The target is the ribonuclease P protein component from Desulfobacterales.

Target sequence: MMHPGGERIQKRDKLLKRSKFLYLARYGHSVHNRYFVVAYCSNRFGRPRLGVTVTRKIGGAVVRNRLKRIVREYFRRHRHQIGESRDINVIAKKAAANVSTGQAFAALEYLFGKIREHTD

Starting binder sequence: SFKQELFKVVSKNLRKTVKEKLGKDLTELQVDEFFADFYLDVEVNDLTKEQMKKLFKKMAKKLIKELQ

Structure prediction before any mutation:
Amino acid sequence: MMHPGGERIQKRDKLLKRSKFLYLARYGHSVHNRYFVVAYCSNRFGRPRLGVTVTRKIGGAVVRNRLKRIVREYFRRHRHQIGESRDINVIAKKAAANVSTGQAFAALEYLFGKIREHTD
Amino acid sequence: SFKQELFKVVSKNLRKTVKEKLGKDLTELQVDEFFADFYLDVEVNDLTKEQMKKLFKKMAKKLIKELQ
């Protein structure tokens, strides 16, 4: 059962094009803490779009899929607070391999709070 | 910014290395792909300047093997 506070993530809510990930890597703003880096930039779509990057250096498939699920669930629950018209790539850092869901949500909440404060 | 300055250095050094070793010029896409992977590792692992130099050499060597 989905968490009651959010809508399902749809295809239109996802960053899918390689060129956009390259753009974020070169030109995007970033904020980070111990567990995550969040790269972001403005978009023209009137809604936030989410990419999630968890490299194989973080862990095996079970660990990586768990982290992706945690990030996507956070986004689903809190997208109304992220602000419109932002492309976002959440990148797991090495320390996130064994992060609890509660710690991960707290870390994401902090980072998305920083993004909300940034208007340029 | 740090990222933009790092891109300039990485791009210049990569193009120079590939030209010296293979006599080839890289496309903008090849440089952008290299930088994206490079910078991802920098961020994921909080690399120091010396670790960045080691990573660059490793990645450049790999790219050169792929282009031969």
């Amino acid at each position: 059962m989905m968490h009651p506070g959010g809508e399902r993530i749809q295809k239109r809510d996802k960053l899918l094009k390689r060129s956009k990930f390259l753009y974020l890597a070169r030109y995007g703003h970033s904020v980070h803490n111990r567990y995550f880096v969040v790269a972001y930039c403005s978009n023209r779509f009137g809604r936030p779009r989410l990419g999630v990057t968890v490299t194989r250096k973080i862990g095996g498939a079970v660990v990586r899929n768990r982290l992706k699920r945690i990030v996507r669930e956070y986004f689903r629950r809190h997208r109304h607070q992220i602000g419109e018209s932002r492309d976002i790539n959440v990148i797991a850092k090495k320390a996130a391999a064994n992060v609890s869901t509660g710690q991960a949500f707290a870390a994401l909440e902090y980072l998305f709070g920083k993004i909300r404060e940034h208007t340029d | 910014s740090f990222k933009q300055e790092l891109f300039k250095v990485v791009s210049k050094n990569l193009r120079k290395t590939v030209k010296e070793k293979l006599g080839k010029d890289l496309t903008e896409l090849q440089v952008d792909e290299f930088f994206a992977d490079f910078y991802l590792d920098v961020e994921v692992n909080d690399l120091t300047k010396e670790q960045m130099k080691k990573l660059f050499k490793k990645m450049a060597k790999k790219l050169i093997k792929e282009l031969q």

All structures and effects on binding described here are computed predictions, not experimental measurements.

## Design 1: E33K, F35G, V44T, D46Y

Combining E33K, F35G, V44T and D46Y was predicted to weaken binding severely, and the binder could no longer be placed reliably. In the starting design, our first reference, Glu33 and Asp46 formed salt bridges with the target's Arg18 and Lys93. Both acids were removed, and glycine may also have destabilized the binder's second helix, so no single substitution could be blamed.

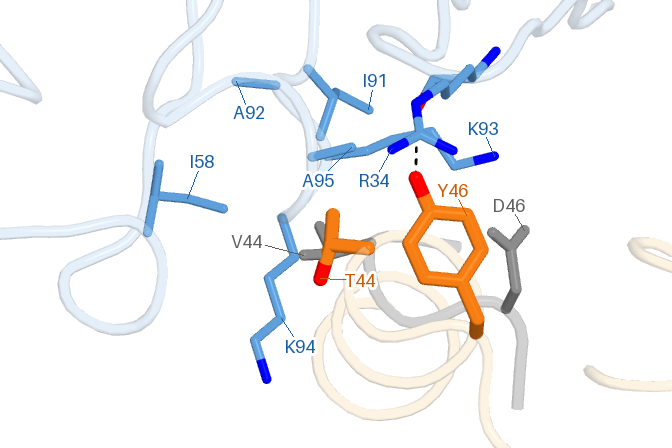
V44T and D46Y near the target's Lys93 and Lys94, with old side chains in gray, new ones in orange and target residues in blue. Here and below, any dashes link polar atoms that lie close in one sampled model; the text counts only contacts that most of the models share.

## Design 2: V31L, Y39M, E43N, D46K

With V31L, Y39M, E43N and D46K, the design came out far behind in the prediction, without a dependable binding mode. Glu43 had rested against the target's Val37, whereas Val31 and Tyr39 had made little or no contact. D46K was a plausible culprit, since it replaced the acidic partner of the target's Lys93 with another positive charge.

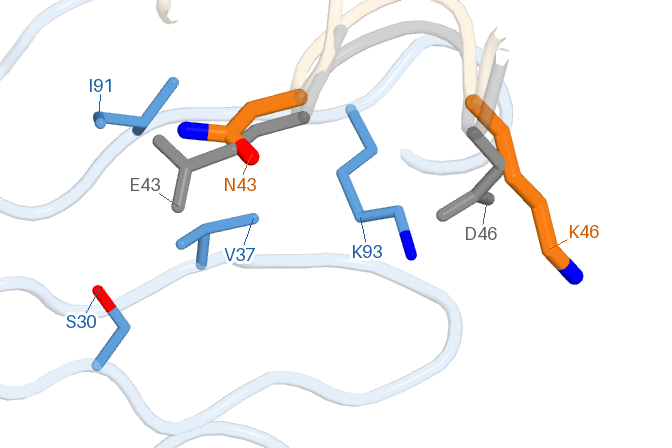
E43N and D46K with the target's Ser30, Val37, Ile91 and Lys93.

## Design 3: E43D, N45D

The pair E43D and N45D was predicted to be very damaging and left the binder's placement uncertain. A shorter side chain at 43 may have fallen short of the target's Val37. Asn45 had only grazed the target's Lys57 and Lys94, where an acid might seem welcome, so the contacts offered no clear explanation.

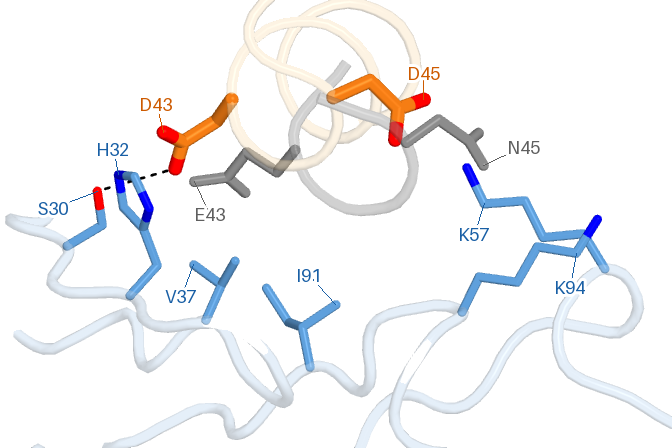
E43D and N45D with the target's Val37, Lys57 and Lys94.

## Design 4: A36Y

A36Y was predicted to strengthen binding. Ala36, in the second helix, had scarcely reached the target, but the tyrosine lay against Arg18, Phe21, Leu22 and Ala25 of a target helix, probably filling space that a methyl group left empty. The binder's Lys3 and Tyr39 also gained hydrogen bonds to the target's Ser30, and Tyr39 settled against Ala25, although Leu40 lost touch with the target's Thr55. This design became the reference.

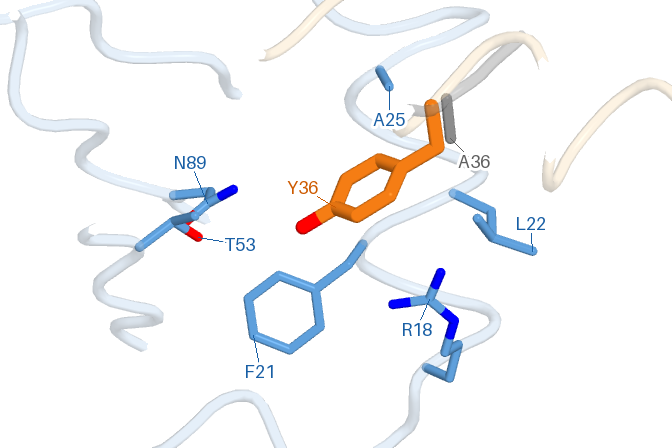
A36Y with the target's Arg18, Phe21, Leu22 and Ala25.

## Design 5: S11A

S11A left the modelled interaction essentially unchanged. Neither serine nor alanine at this position in the first helix touched the target consistently. A contact between the binder's Val44 and the target's Ile58 disappeared at no evident cost, and the reference kept Ser11.

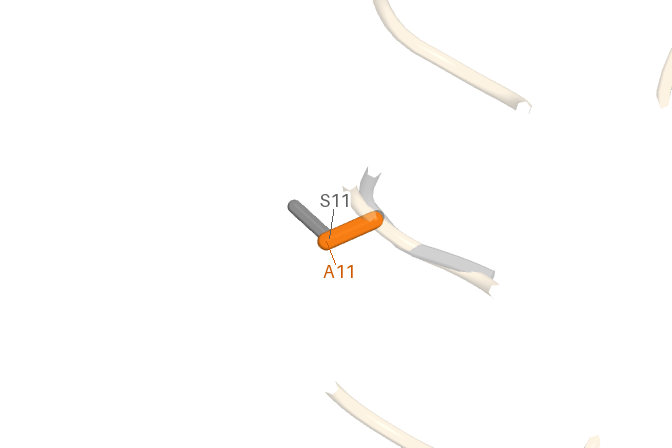
S11A, with no target residue close enough to be drawn.

## Design 6: F7G, Y39L, L40M, N45D

Together, F7G, Y39L, L40M and N45D were predicted to weaken binding greatly, and no trustworthy complex emerged. The substitutions removed the Phe7 ring from the target's Arg26 and the Tyr39 hydroxyl from its Ser30, and altered the side chain at 40 that sat on its Thr53 and Ile91. N45D had also been part of design 3, which cast suspicion on it without isolating it.

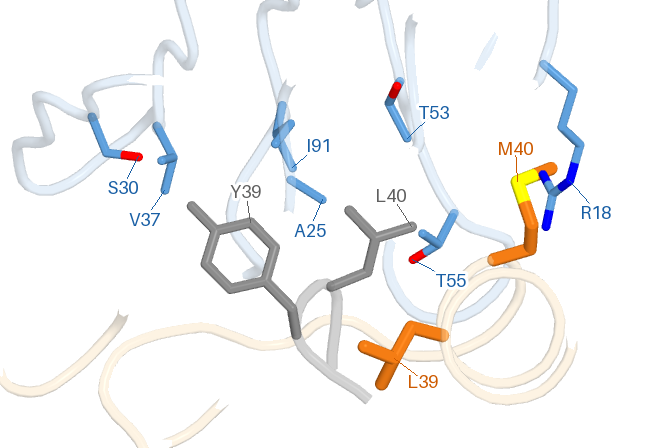
L40M and Y39L, laid onto the earlier design's pose, with the target's Ala25, Ser30, Thr53 and Ile91.

## Design 7: Y36R

The modelled interaction got much weaker with Y36R. Arginine still reached the target's Leu22 and Ala25, but it lost Phe21 and brought a positive charge close to the target's Arg18. Both hydrogen bonds to the target's Ser30 went too. Charge repulsion and the loss of the ring probably each contributed.

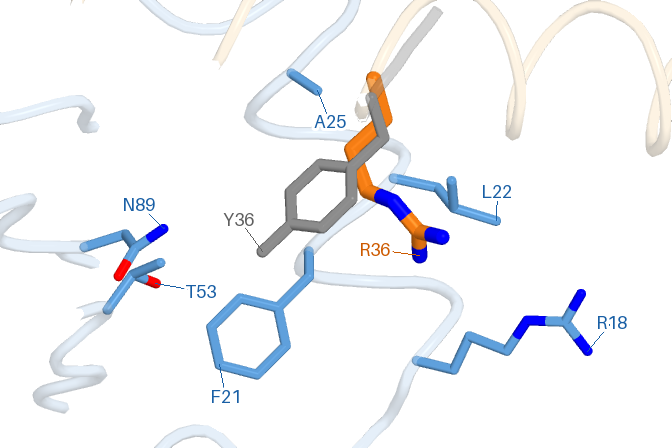
Y36R with the target's Arg18, Phe21, Leu22 and Ala25.

## Design 8: Y36W

Y36W came out behind the reference in the prediction. Tryptophan kept the contacts with the target's Phe21, Leu22 and Ala25 and extended to Thr53, but gave up Arg18. The larger ring system apparently fitted this patch less well, so added bulk was not enough.

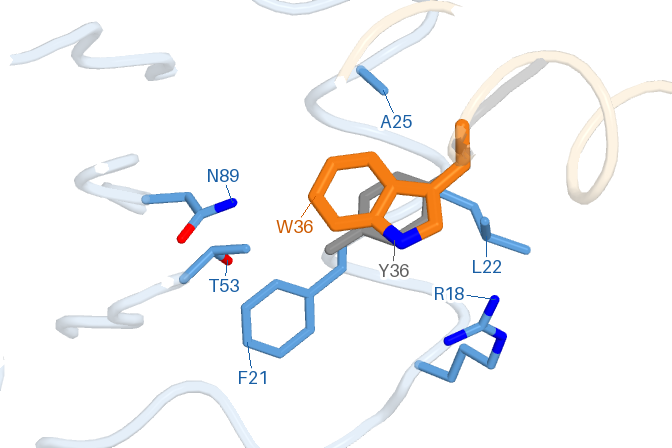
Y36W with the target's Arg18, Phe21, Leu22, Ala25 and Thr53.

## Design 9: Y36W, Y39K

Pairing Y36W with Y39K was predicted to weaken binding. Trp36 now missed both Arg18 and Phe21 of the target. Lys39 traded the tyrosine's hydrogen bond with the target's Ser30 for one to the backbone of Ala25, while the binder's Lys3 lost its bonds to the backbone of Leu24, Ala25 and Gly28. The two lysines may have competed for that site, though tryptophan alone had already been unfavorable.

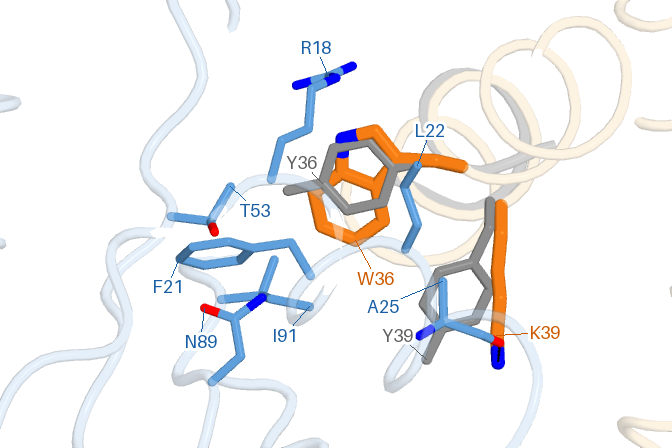
Y36W and Y39K with the target's Phe21, Leu22, Ala25 and Thr53.

## Design 10: E33D, E43R

With E33D and E43R, the modelled interaction got weaker. Asp33 kept the salt bridge to the target's Arg18 but lacked glutamate's nonpolar contacts with Arg18 and Leu22. Arg43 stayed on the target's Val37 and added a hydrogen bond to His32, while the binder's bonds to Ser30 were lost. The new bond evidently did not offset the losses, and extra positive charge may have suited this basic target poorly.

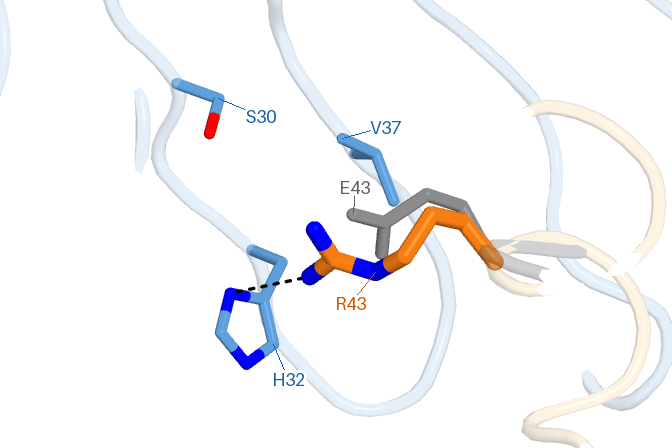
E43R with the target's Ser30, His32 and Val37.

## Design 11: F35Y, Y36V

F35Y with Y36V fell far behind in the prediction. Tyr35 made more contact than phenylalanine had, lying against the target's Ala25 and Arg26 and hydrogen bonding to the Ala25 backbone. Val36, however, reached only the target's Arg18 and Leu22, and the binder's Lys3 lost its own bond to Ala25. Removing the ring at 36 was the likelier cause, especially as valine also favors helices poorly.

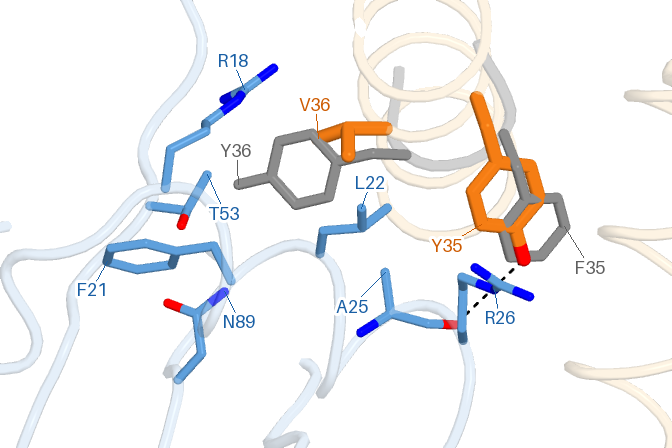
Y36V and F35Y with the target's Arg18, Phe21, Leu22, Ala25 and Arg26.

## Design 12: S11L, Y36I, Y39V, K62D

The set S11L, Y36I, Y39V and K62D was predicted to be severely damaging, leaving no credible arrangement of the complex. Ser11 and Lys62 had lain outside the interface. The two tyrosines had covered the target's Ala25 and nearby residues, and shorter, beta-branched side chains probably could not replace them.

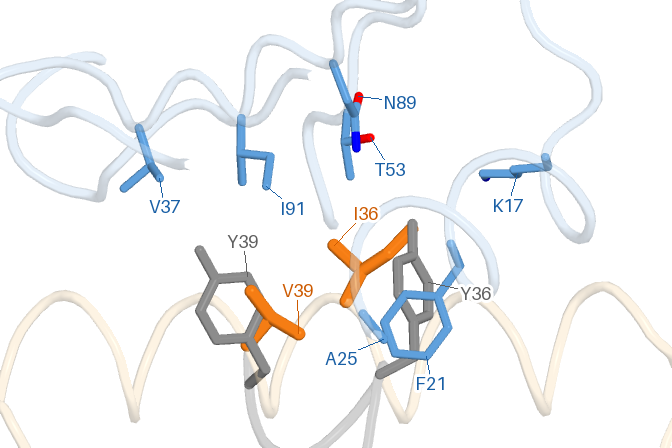
Y36I and Y39V with the target's Phe21, Ala25, Val37 and Ile91.

## Design 13: F7Y, E43Q

F7Y and E43Q together came out ahead in the prediction. Tyr7 stayed against the target's Arg26 and added a hydrogen bond to it, while Gln43 preserved the contact with Val37 without a charge. The binder's Lys3 also engaged Arg26 and Leu40 regained the target's Thr55, although the bonds to Ser30 and the Tyr39 contact with Ala25 lapsed. A firmer hold on Arg26 may explain the gain, but neither substitution was tested alone. Both were carried into the new reference.

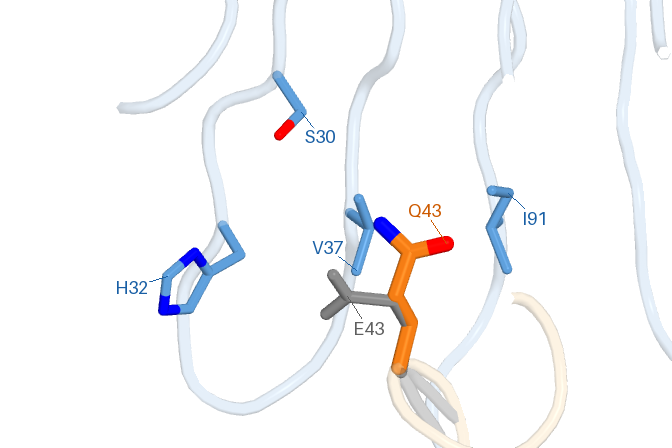
E43Q with the target's Ser30, His32, Val37 and Ile91.

## Design 14: Y36Q, L40Y

The modelled interaction got far weaker with Y36Q and L40Y, and the binder found no well-defined position. These residues sit one helical turn apart. Glutamine withdrew the ring from the target's Phe21 and Leu22, while tyrosine may have been too large for the place leucine had occupied on Thr53, Thr55 and Ile91.

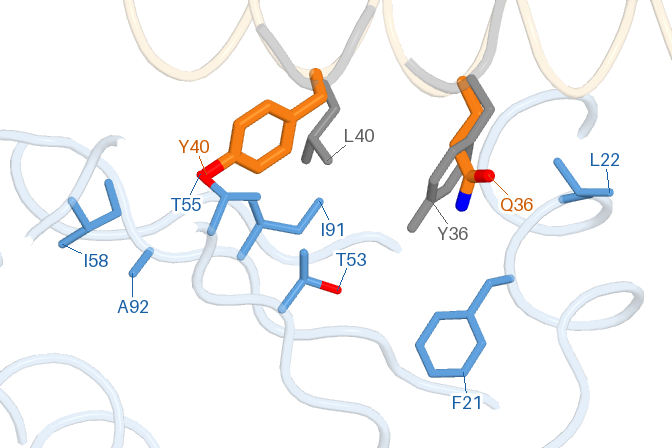
L40Y and Y36Q with the target's Phe21, Leu22, Thr53, Thr55 and Ile91.

## Design 15: D25E, D37N, Y39L, A60V

The combination of D25E, D37N, Y39L and A60V was predicted to be advantageous. Leu39 made firm contact with the target's Ala25, which Tyr39 had only brushed, and the binder's Lys3 exchanged its contacts with Arg26 for a hydrogen bond to Ser30. Asn37 gave up a salt bridge to the target's Arg18, so that pairing was dispensable here. Binder positions 25 and 60 stayed away from the target.

Leu39 offered the most direct explanation, though it was not isolated and had also appeared, with different companions, in design 6. All four substitutions entered the reference.

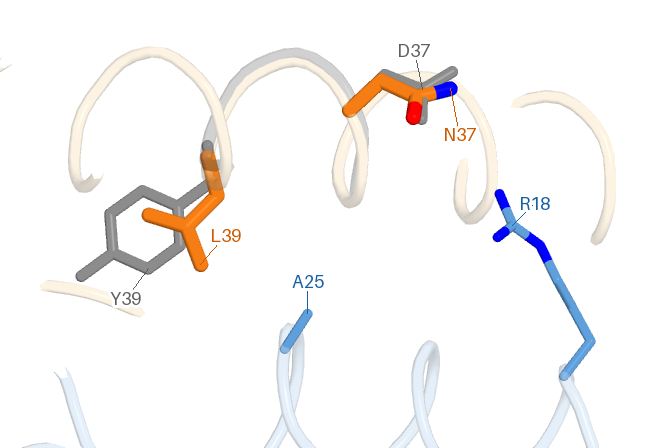
Y39L and D37N with the target's Arg18 and Ala25.

## Design 16: Y36F

Y36F was predicted to be tolerated, with no real gain or loss. Phenylalanine touched the same target residues as tyrosine: Arg18, Phe21, Leu22 and Ala25. This suggested that the ring did the work and the hydroxyl added little. The reference retained Tyr36.

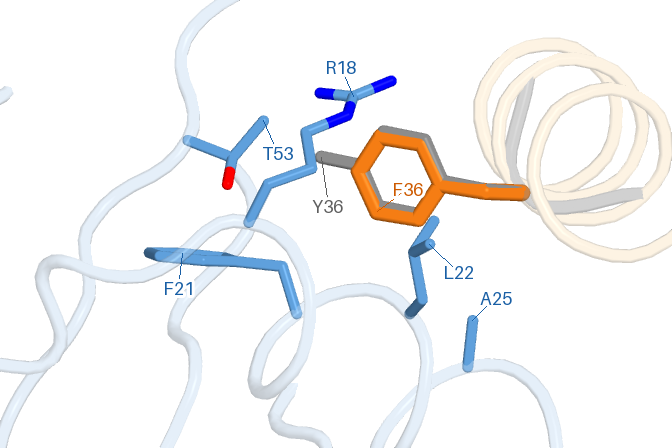
Y36F with the target's Arg18, Phe21, Leu22 and Ala25.

## Design 17: L39M, V44H

L39M with V44H was predicted to weaken binding sharply. Met39 no longer held the target's Ala25. His44 kept the backbone hydrogen bond to the target's Lys94, but its side chain left Lys93 for Lys57, Ile58 and Lys94, and the binder's Leu40 lost Thr55. The bulkier histidine may have disturbed the seating of the helix, though its effect could not be separated from that of methionine.

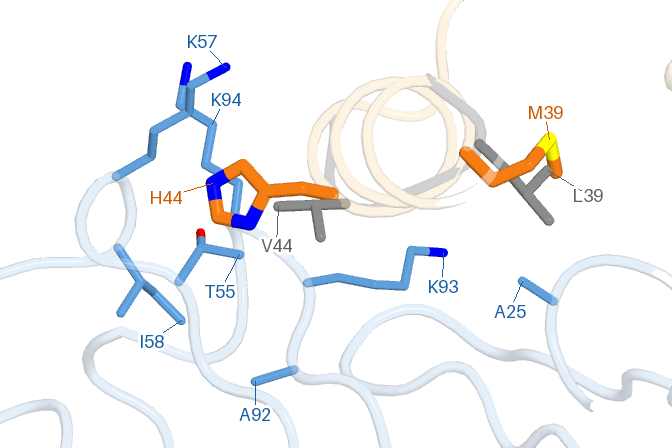
V44H and L39M with the target's Ala25, Lys57, Ile58, Lys93 and Lys94.

## What the target wants from a binder

Design 15 was the best overall, carrying F7Y, D25E, A36Y, D37N, Y39L, E43Q and A60V. It came out far ahead of the starting design in the prediction, with a confidently modelled interface.

Final binder sequence: SFKQELYKVVSKNLRKTVKEKLGKELTELQVDEFFYNFLLDVQVNDLTKEQMKKLFKKMVKKLIKELQ

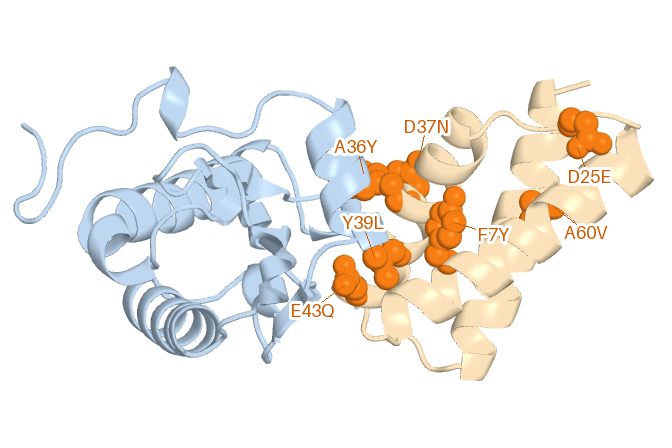
The whole final complex, with the target in pale blue, the binder in pale orange and side chains that differ from the start as orange spheres.

The predictions favored a binder helix with a nonpolar face flanked by acids. The clearest preference was for tyrosine or phenylalanine at 36, against the target's Arg18, Phe21, Leu22 and Ala25. On less direct evidence, they favored leucine at 39 on the target's Ala25, leucine at 40 on Thr53, Thr55 and Ile91, and glutamine at 43 on Val37. A compact valine at 44 sat against the target's Lys93, with its backbone bonded to Lys94.

Around this core, the binder's Glu28 and Asp32 paired with the target's Arg26, Glu33 with Arg18, Asp41 with Lys57, and Asp46 with Lys93. Aromatic rings at 7 and 35 also lay against Arg26, and Lys3 bonded to Ser30 and the target backbone at Leu24, Ala25 and Gly28. None of these positions was tested singly.

The predictions argued most directly against arginine or tryptophan at 36. Combined substitutions also counseled against aliphatic or polar replacements for that ring, bulkier residues at 40 or 44, shorter ones at 43, aspartate at 45, glycine in the contacting helices, and positive charges in place of the acids facing the target's arginines and lysines.